Client: How can an antibody grip a surface that mixes exposed hydrophobic side chains with glutamates? The target is an Lrp/AsnC ligand binding domain-containing protein from Lentibacter.

Target sequence: MSDCVFVQLRCKPGTTYKVAEALVMKELHSELYSTSGEWDLLLKVYVPKGEDIGKFINDQLLDVVDIERSLTTLTFKVF

Starting Fv: VH: EVQLVESGAEVKKPGSSVKVSCKASGGDFKDDYITWVRQAPGQGLEWVGGFIIFFGRTNYAQKFQGRVTITADESTSTAYMELTSLTSEDTAVYYCARSSLHYLRKLDPWGQGTLVTVSS VL: DIQLTQSPSSLSASVGDRVTITCQASQDIIIILNWYQQKPGKAPNLLIYDASTLQTGVPSRFRGSGSGTDFTFTISSLQPEDIATYYCQQALRFSITFGQGTRLEIK

Co-folded model of the target and the binder:
């Protein structure tokens, strides 16, 4: 399993950039993009070794308002 | 390719202020995170602060809190760092450096540096 | 703040030698560590980011490795143009910190 995961977020309509600002200020991600389609934001996140990935991500997102859904995608091999 | 060009060298007296400019070209300035790093003669690199232009958010090193102000002018694609109450310990080369908003982890490119000399 | 300690503070080596510099962080920074080269009178220049990823245009003799708190920078075959001071830098937090630097000279 690689050192990073990807997190996709669906935000309440009209709030995507406010959510993005909050995420930048939390210093959670190494990369952040706004995206088209079903999801509004895509984050690349490095998770510290020994952390429960789901708990780590959820704890970081807990106080960010206007996130409606999140999807965490684990990664295995980097090419 | 983004390029950063800083203002010229300055000689200041103790107790005064200096404002260094950093003009960006070759990219979309709104997407920049502009960071200021200084280097005293013969010394290492020391982070001063930065400005996330898209969100208008600043972050300053605790050592400089209350003395430094970092601003940006989108119409001229220029960032500024103002340092007040100067002492001889503020003599240094002041660099601006850039990160993109979507990837905050690396500083590339750097400006050429601005020598600020504070002498009594 | 996250403190970074480089070793050694300075070194001399011959052209063709393998050069190794280490950087130790005061806390776990995962892989969020960069390496810079600063030649005399010039701004720092990014060589490696995220511990091991070579910046575009950087010669392959430069290599980085490590994770957590212990990181290594290696020049596989030292060239005359590699005379510089080398800095590690953590980017896990906005409050960026740098190692104290390692001055590299050619014998």

Consultant: It must cover the nonpolar patches while giving nearby carboxylates polar partners. All structures and outcomes here are model predictions, so experiments may show something different. Numbering runs sequentially along each chain.

Client: Is the variant with heavy-chain Phe54His/Leu104Lys and light-chain Ile31Gln predicted to bind more strongly?

Consultant: No, it appears to bind more weakly. Heavy-chain Phe54 originally rests on target Tyr17 and light-chain Ile31 on target Tyr46, while heavy-chain Leu104 grazes the surface. Trading these for polar residues may cost hydrophobic contact, but the variant cannot be placed reliably.

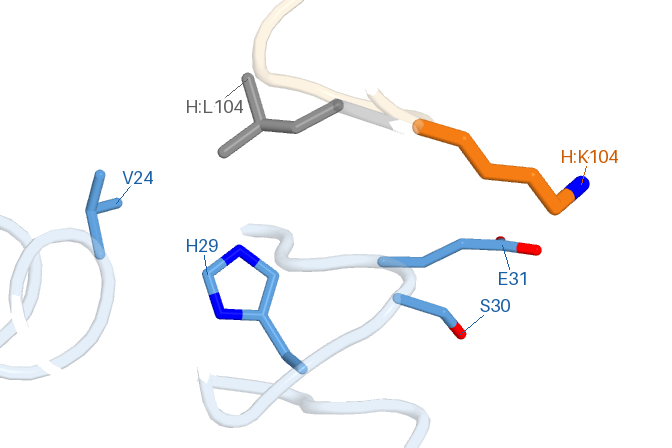
Heavy-chain Leu104Lys near target Val24, His29, Ser30 and Glu31, with the old side chain gray, the new orange and target residues blue. Each close-up shows one of several predicted models, with close polar atoms joined by dashes; the description keeps to bonds found in a majority of the models.

Client: Should heavy-chain Arg57Thr go into the affinity-maturation round?

Consultant: No; it is predicted to undermine binding. The arginine forms a salt bridge with target Glu21 and lies against Met25. No dependable pose emerges with threonine, which presumably lacks the necessary reach and charge.

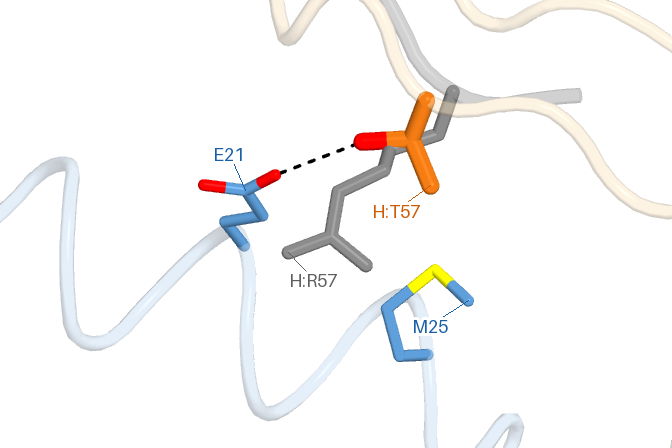
Heavy-chain Arg57Thr with target Glu21 and Met25.

Client: Good or bad for binding: heavy-chain Tyr103Arg/Arg105Lys with light-chain Ile32Tyr?

Consultant: Good, by prediction, and this becomes the running best. Heavy-chain Arg103 adds a salt bridge to target Glu31, where tyrosine only packed, although it sits near the like-charged target Lys44. Heavy-chain Lys105 hydrogen-bonds to the target's Glu27 backbone, where arginine merely brushed His29. Light-chain Tyr32 keeps isoleucine's contact with target Tyr46, hydrogen-bonds to its backbone and reaches Ser30. Any of these could contribute.

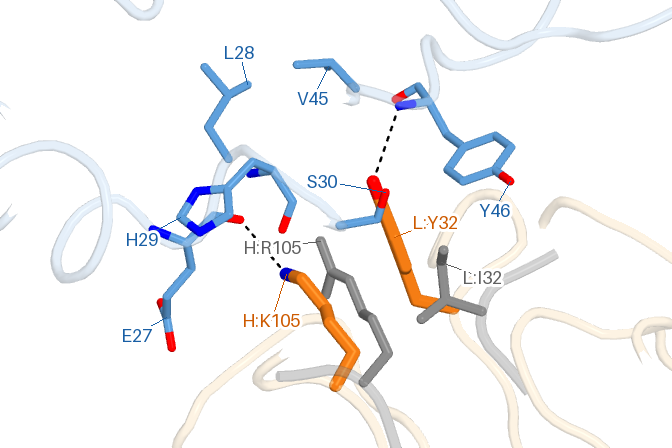
Light-chain Ile32Tyr and heavy-chain Arg105Lys with target Glu27, His29, Ser30 and Tyr46.

Client: Is heavy-chain Ile52Trp/Phe54Gln/Phe55His predicted to bind more strongly than that?

Consultant: No, it appears weaker. Trp52 covers target Glu21, Val24 and Met25, more than isoleucine did. However, Gln54 scarcely reaches target Tyr17, and His55 gives up phenylalanine's packing on target Ala20, Glu21 and Val24. This helix face probably prefers the nonpolar rings.

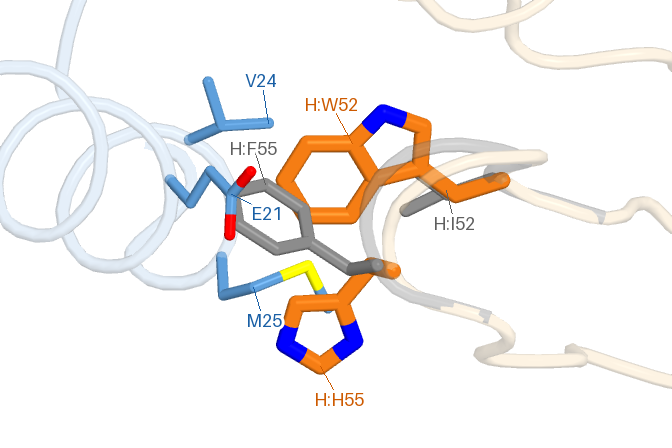
Heavy-chain Phe55His and Ile52Trp near target Glu21, Val24 and Met25, with the old binder laid onto the new pose.

Client: Should heavy-chain Arg57Met/Leu104Ile with light-chain Leu92Met go forward?

Consultant: No; the set seems to undermine predicted binding. Heavy-chain Met57 lies against target Glu21 and Met25 but cannot form the salt bridge. Heavy-chain Ile104 and Phe55 both loosen from target Val24, while light-chain position 92 stays marginal. Lost charge pairing and looser packing are both plausible causes.

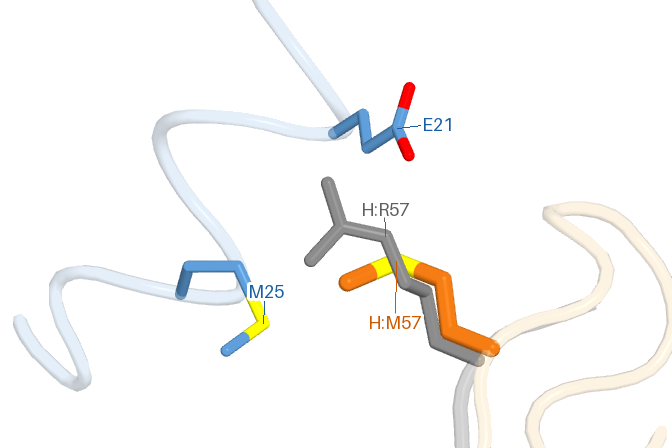
Heavy-chain Arg57Met with target Glu21 and Met25.

Client: Good or bad: heavy-chain His102Glu/Lys105His with light-chain Phe94Asn?

Consultant: Bad for predicted binding. Heavy-chain His102 pairs backbone to backbone with target Leu32 and packs on Tyr33. Glutamate loses both, perhaps repelled by target Glu31. Light-chain Asn94 surrenders phenylalanine's packing and its backbone hydrogen bond to target Glu27, and light-chain Arg93 loses its salt bridge there. A hydrogen bond from heavy-chain His105 to that glutamate apparently cannot compensate.

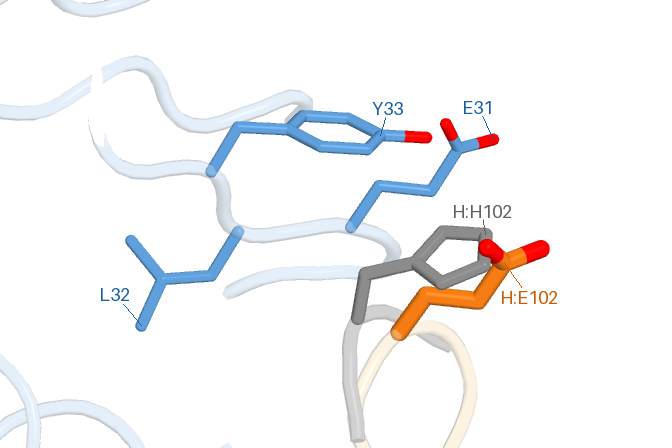
Heavy-chain His102Glu with target Glu31, Leu32 and Tyr33.

Client: Is light-chain Phe94Thr alone predicted to bind more strongly?

Consultant: No, it appears to bind more weakly. Threonine keeps the backbone hydrogen bond to target Glu27 and adds a side-chain bond, but leaves target Val24 and Met25. Light-chain Arg93 also loses its salt bridge. In this setting, those losses seem to outweigh the gain.

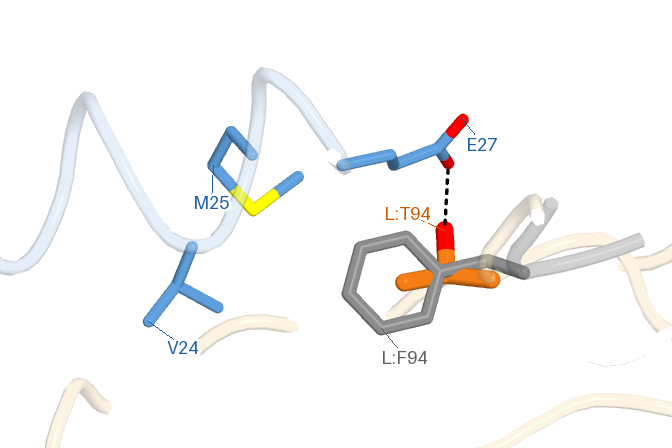
Light-chain Phe94Thr with target Val24, Met25 and Glu27.

Client: Should heavy-chain Arg57Lys/Arg103Lys with light-chain Arg93Ile enter the maturation round?

Consultant: No; binding is expected to suffer. Heavy-chain Lys57 keeps the salt bridge to target Glu21 but leaves Met25. Heavy-chain Lys103 and light-chain Ile93 still touch target Glu31 and Glu27, respectively, without the arginines' salt bridges. Arginine's broad charged group may reach these carboxylates more easily.

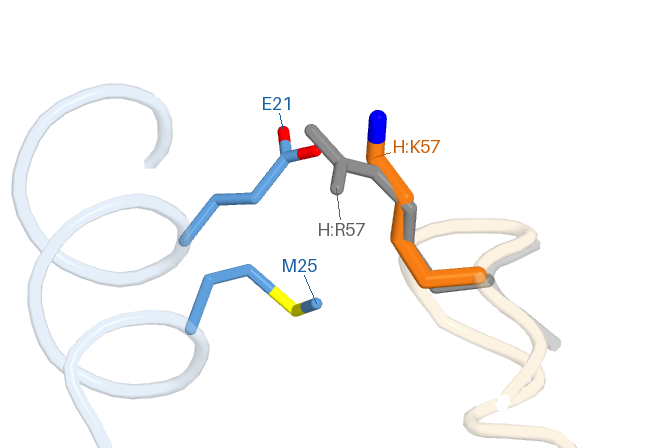
Heavy-chain Arg57Lys with target Glu21 and Met25.

Client: Good or bad: heavy-chain Phe55Trp/Arg57Thr with light-chain Phe94Tyr?

Consultant: Bad, the predictions say. Heavy-chain Trp55 covers the same residues as phenylalanine, and light-chain Tyr94 adds a hydrogen bond to the target's Val24 backbone. Heavy-chain Thr57 touches target Met25 but loses the Glu21 salt bridge, the likeliest cause given its earlier result alone.

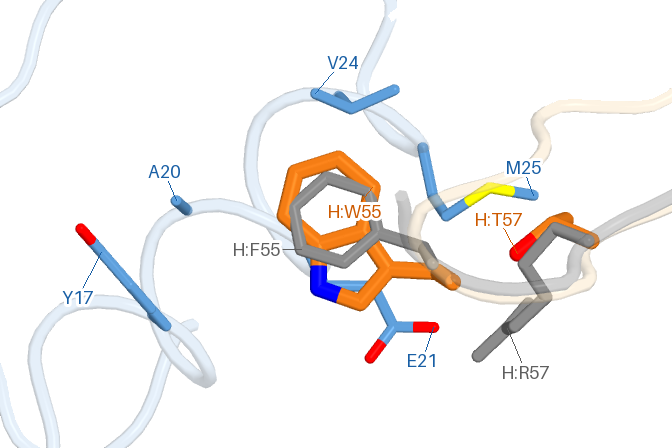
Heavy-chain Phe55Trp/Arg57Thr near target Ala20, Glu21, Val24 and Met25.

Client: Is heavy-chain Thr58Ala predicted to bind more strongly?

Consultant: No, it appears weaker. Neither residue steadily touches the target, so the contacts offer no explanation.

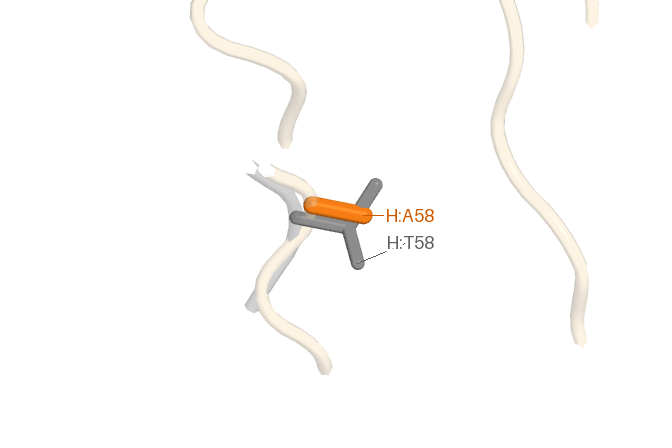
Heavy-chain Thr58Ala, with no target residue close enough to draw.

Client: Should light-chain Ile96Tyr go forward?

Consultant: Yes; it is predicted to boost binding and joins the running best. Neither side chain makes lasting contact with the target. Heavy-chain Arg103 no longer sits near target Lys44, which might ease repulsion, but the gain is largely unexplained.

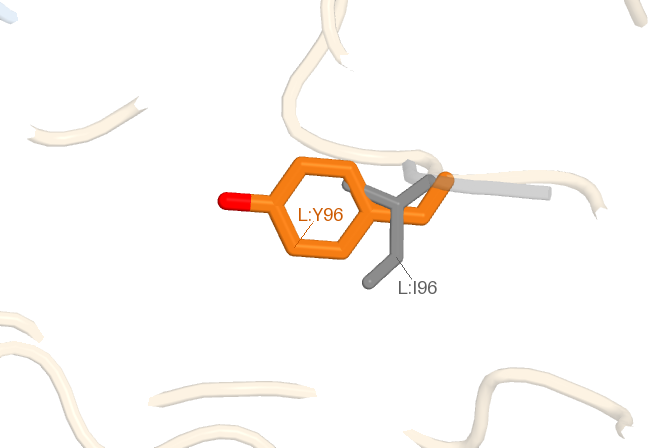
Light-chain Ile96Tyr, with no target residue close enough to draw.

Client: Good or bad: light-chain Ile31Trp?

Consultant: Bad for modelled binding. Tryptophan keeps isoleucine's contact with target Tyr46 and hydrogen-bonds to target Asp3, while neighboring light-chain residues also gain contacts. None of this explains the decline: a larger interface need not be a better one.

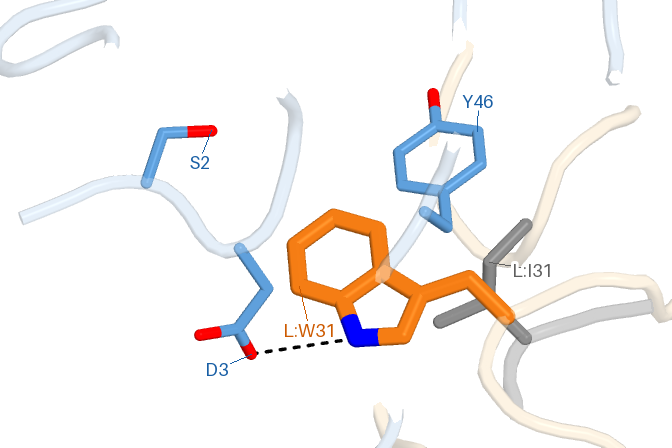
Light-chain Ile31Trp with target Ser2, Asp3 and Tyr46.

Client: Is light-chain Asp28Ser/Ile30Thr/Tyr32Trp predicted to bind more strongly?

Consultant: No, it appears far weaker. Position 28 was already peripheral, but Thr30 loses isoleucine's packing on target Tyr46 and Pro48, and Trp32 keeps target Ser30 while leaving Tyr46. Heavy-chain Lys105 also loses its bond to the target's Glu27 backbone. Uncovering target Tyr46 probably accounts for part of the drop.

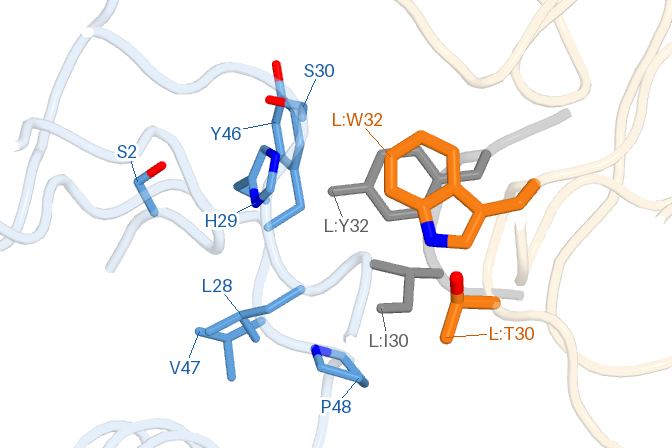
Light-chain Tyr32Trp and Ile30Thr near target Ser30, Tyr46 and Pro48.

Client: Should heavy-chain Asp28Thr/Leu104Pro with light-chain Phe94Thr go into the round?

Consultant: Yes; together they boost predicted binding and give the new running best. Heavy-chain Pro104 rests on target His29, where leucine lay on Val24, and may stiffen its loop. Heavy-chain Ile52 now covers target Val24. Light-chain Thr94 again trades ring packing for another hydrogen bond to target Glu27, and heavy-chain position 28 stays out of contact. Since Phe94Thr alone fared worse on an earlier background, it is either helped or outweighed by the other changes.

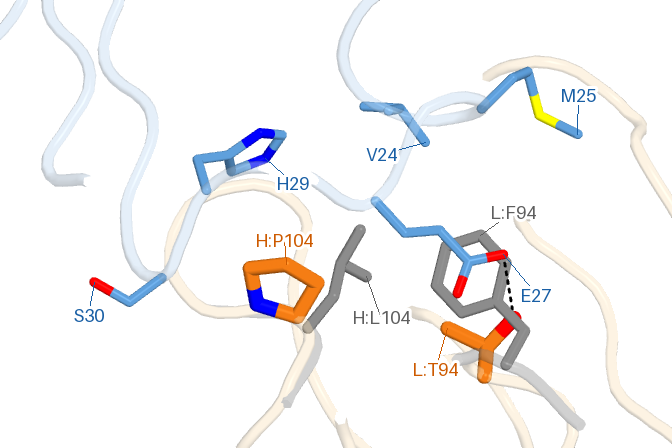
Light-chain Phe94Thr and heavy-chain Leu104Pro with target Val24, Glu27 and His29.

Client: Good or bad: heavy-chain Leu101Ile?

Consultant: Neither; predicted binding is comparable, so the running best stays. Isoleucine settles on target Val24, which leucine only skimmed, perhaps adding little because other residues already cover it.

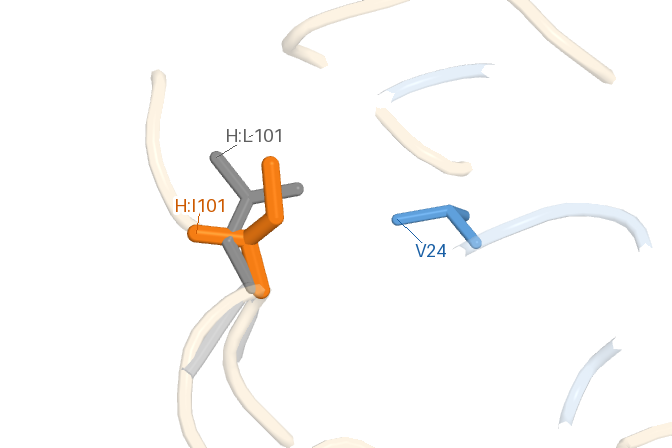
Heavy-chain Leu101Ile with target Val24.

Client: Is heavy-chain Lys105Leu predicted to bind more strongly?

Consultant: No, it appears far weaker. Lysine hydrogen-bonds to the target's Glu27 backbone and packs on His29, whereas leucine holds neither. The pose shifts, pulling heavy-chain His102 from target Leu32 and Tyr33, and heavy-chain Ile52 from target Val24. The lysine seems to anchor the wider interface.

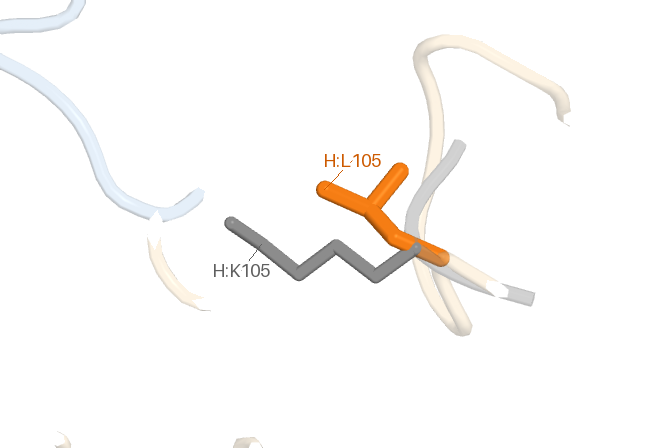
Heavy-chain Lys105Leu, with the old binder laid onto the new pose and no target residue close enough to draw.

Client: Which design is best overall?

Consultant: The one carrying heavy-chain Asp28Thr/Tyr103Arg/Leu104Pro/Arg105Lys and light-chain Ile32Tyr/Phe94Thr/Ile96Tyr. It is predicted to bind far better than the start, with a confidently modelled interface.

Final Fv: VH: EVQLVESGAEVKKPGSSVKVSCKASGGTFKDDYITWVRQAPGQGLEWVGGFIIFFGRTNYAQKFQGRVTITADESTSTAYMELTSLTSEDTAVYYCARSSLHRPKKLDPWGQGTLVTVSS VL: DIQLTQSPSSLSASVGDRVTITCQASQDIIIYLNWYQQKPGKAPNLLIYDASTLQTGVPSRFRGSGSGTDFTFTISSLQPEDIATYYCQQALRTSYTFGQGTRLEIK

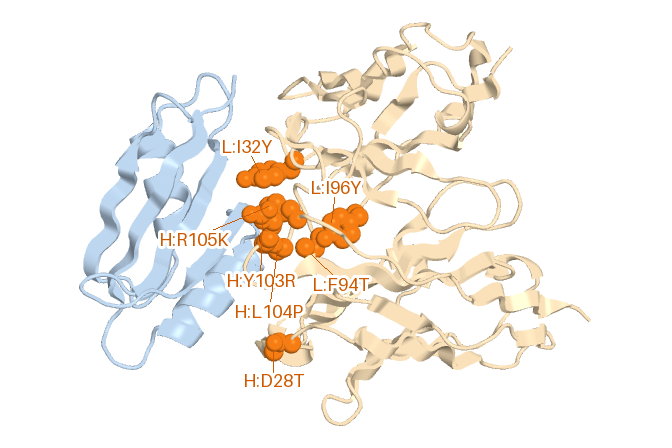
The final complex, with the target pale blue, the binder pale orange and side chains that differ from the start as orange spheres.

Client: So what does this target want from a binder?

Consultant: The predictions favor nonpolar cover over target Tyr17, Ala20 and Val24 from heavy-chain Ile52, Phe54 and Phe55, and around target Tyr46 from light-chain Ile30, Ile31 and Tyr32. They favor arginines at heavy-chain 57 and 103, facing target Glu21 and Glu31. Between those patches, heavy-chain His102 pairs with the target's Leu32 backbone, heavy-chain Pro104 rests on target His29, and heavy-chain Lys105 and light-chain Thr94 hydrogen-bond to target Glu27. Away from direct contact, they prefer heavy-chain Thr58 and light-chain Tyr96.

The clearest things to avoid are losing the charge at heavy-chain 57 or 105 and enlarging light-chain Ile31 to tryptophan. Polar replacements in the hydrophobic patches also look unfavorable, though that evidence comes from combined substitutions.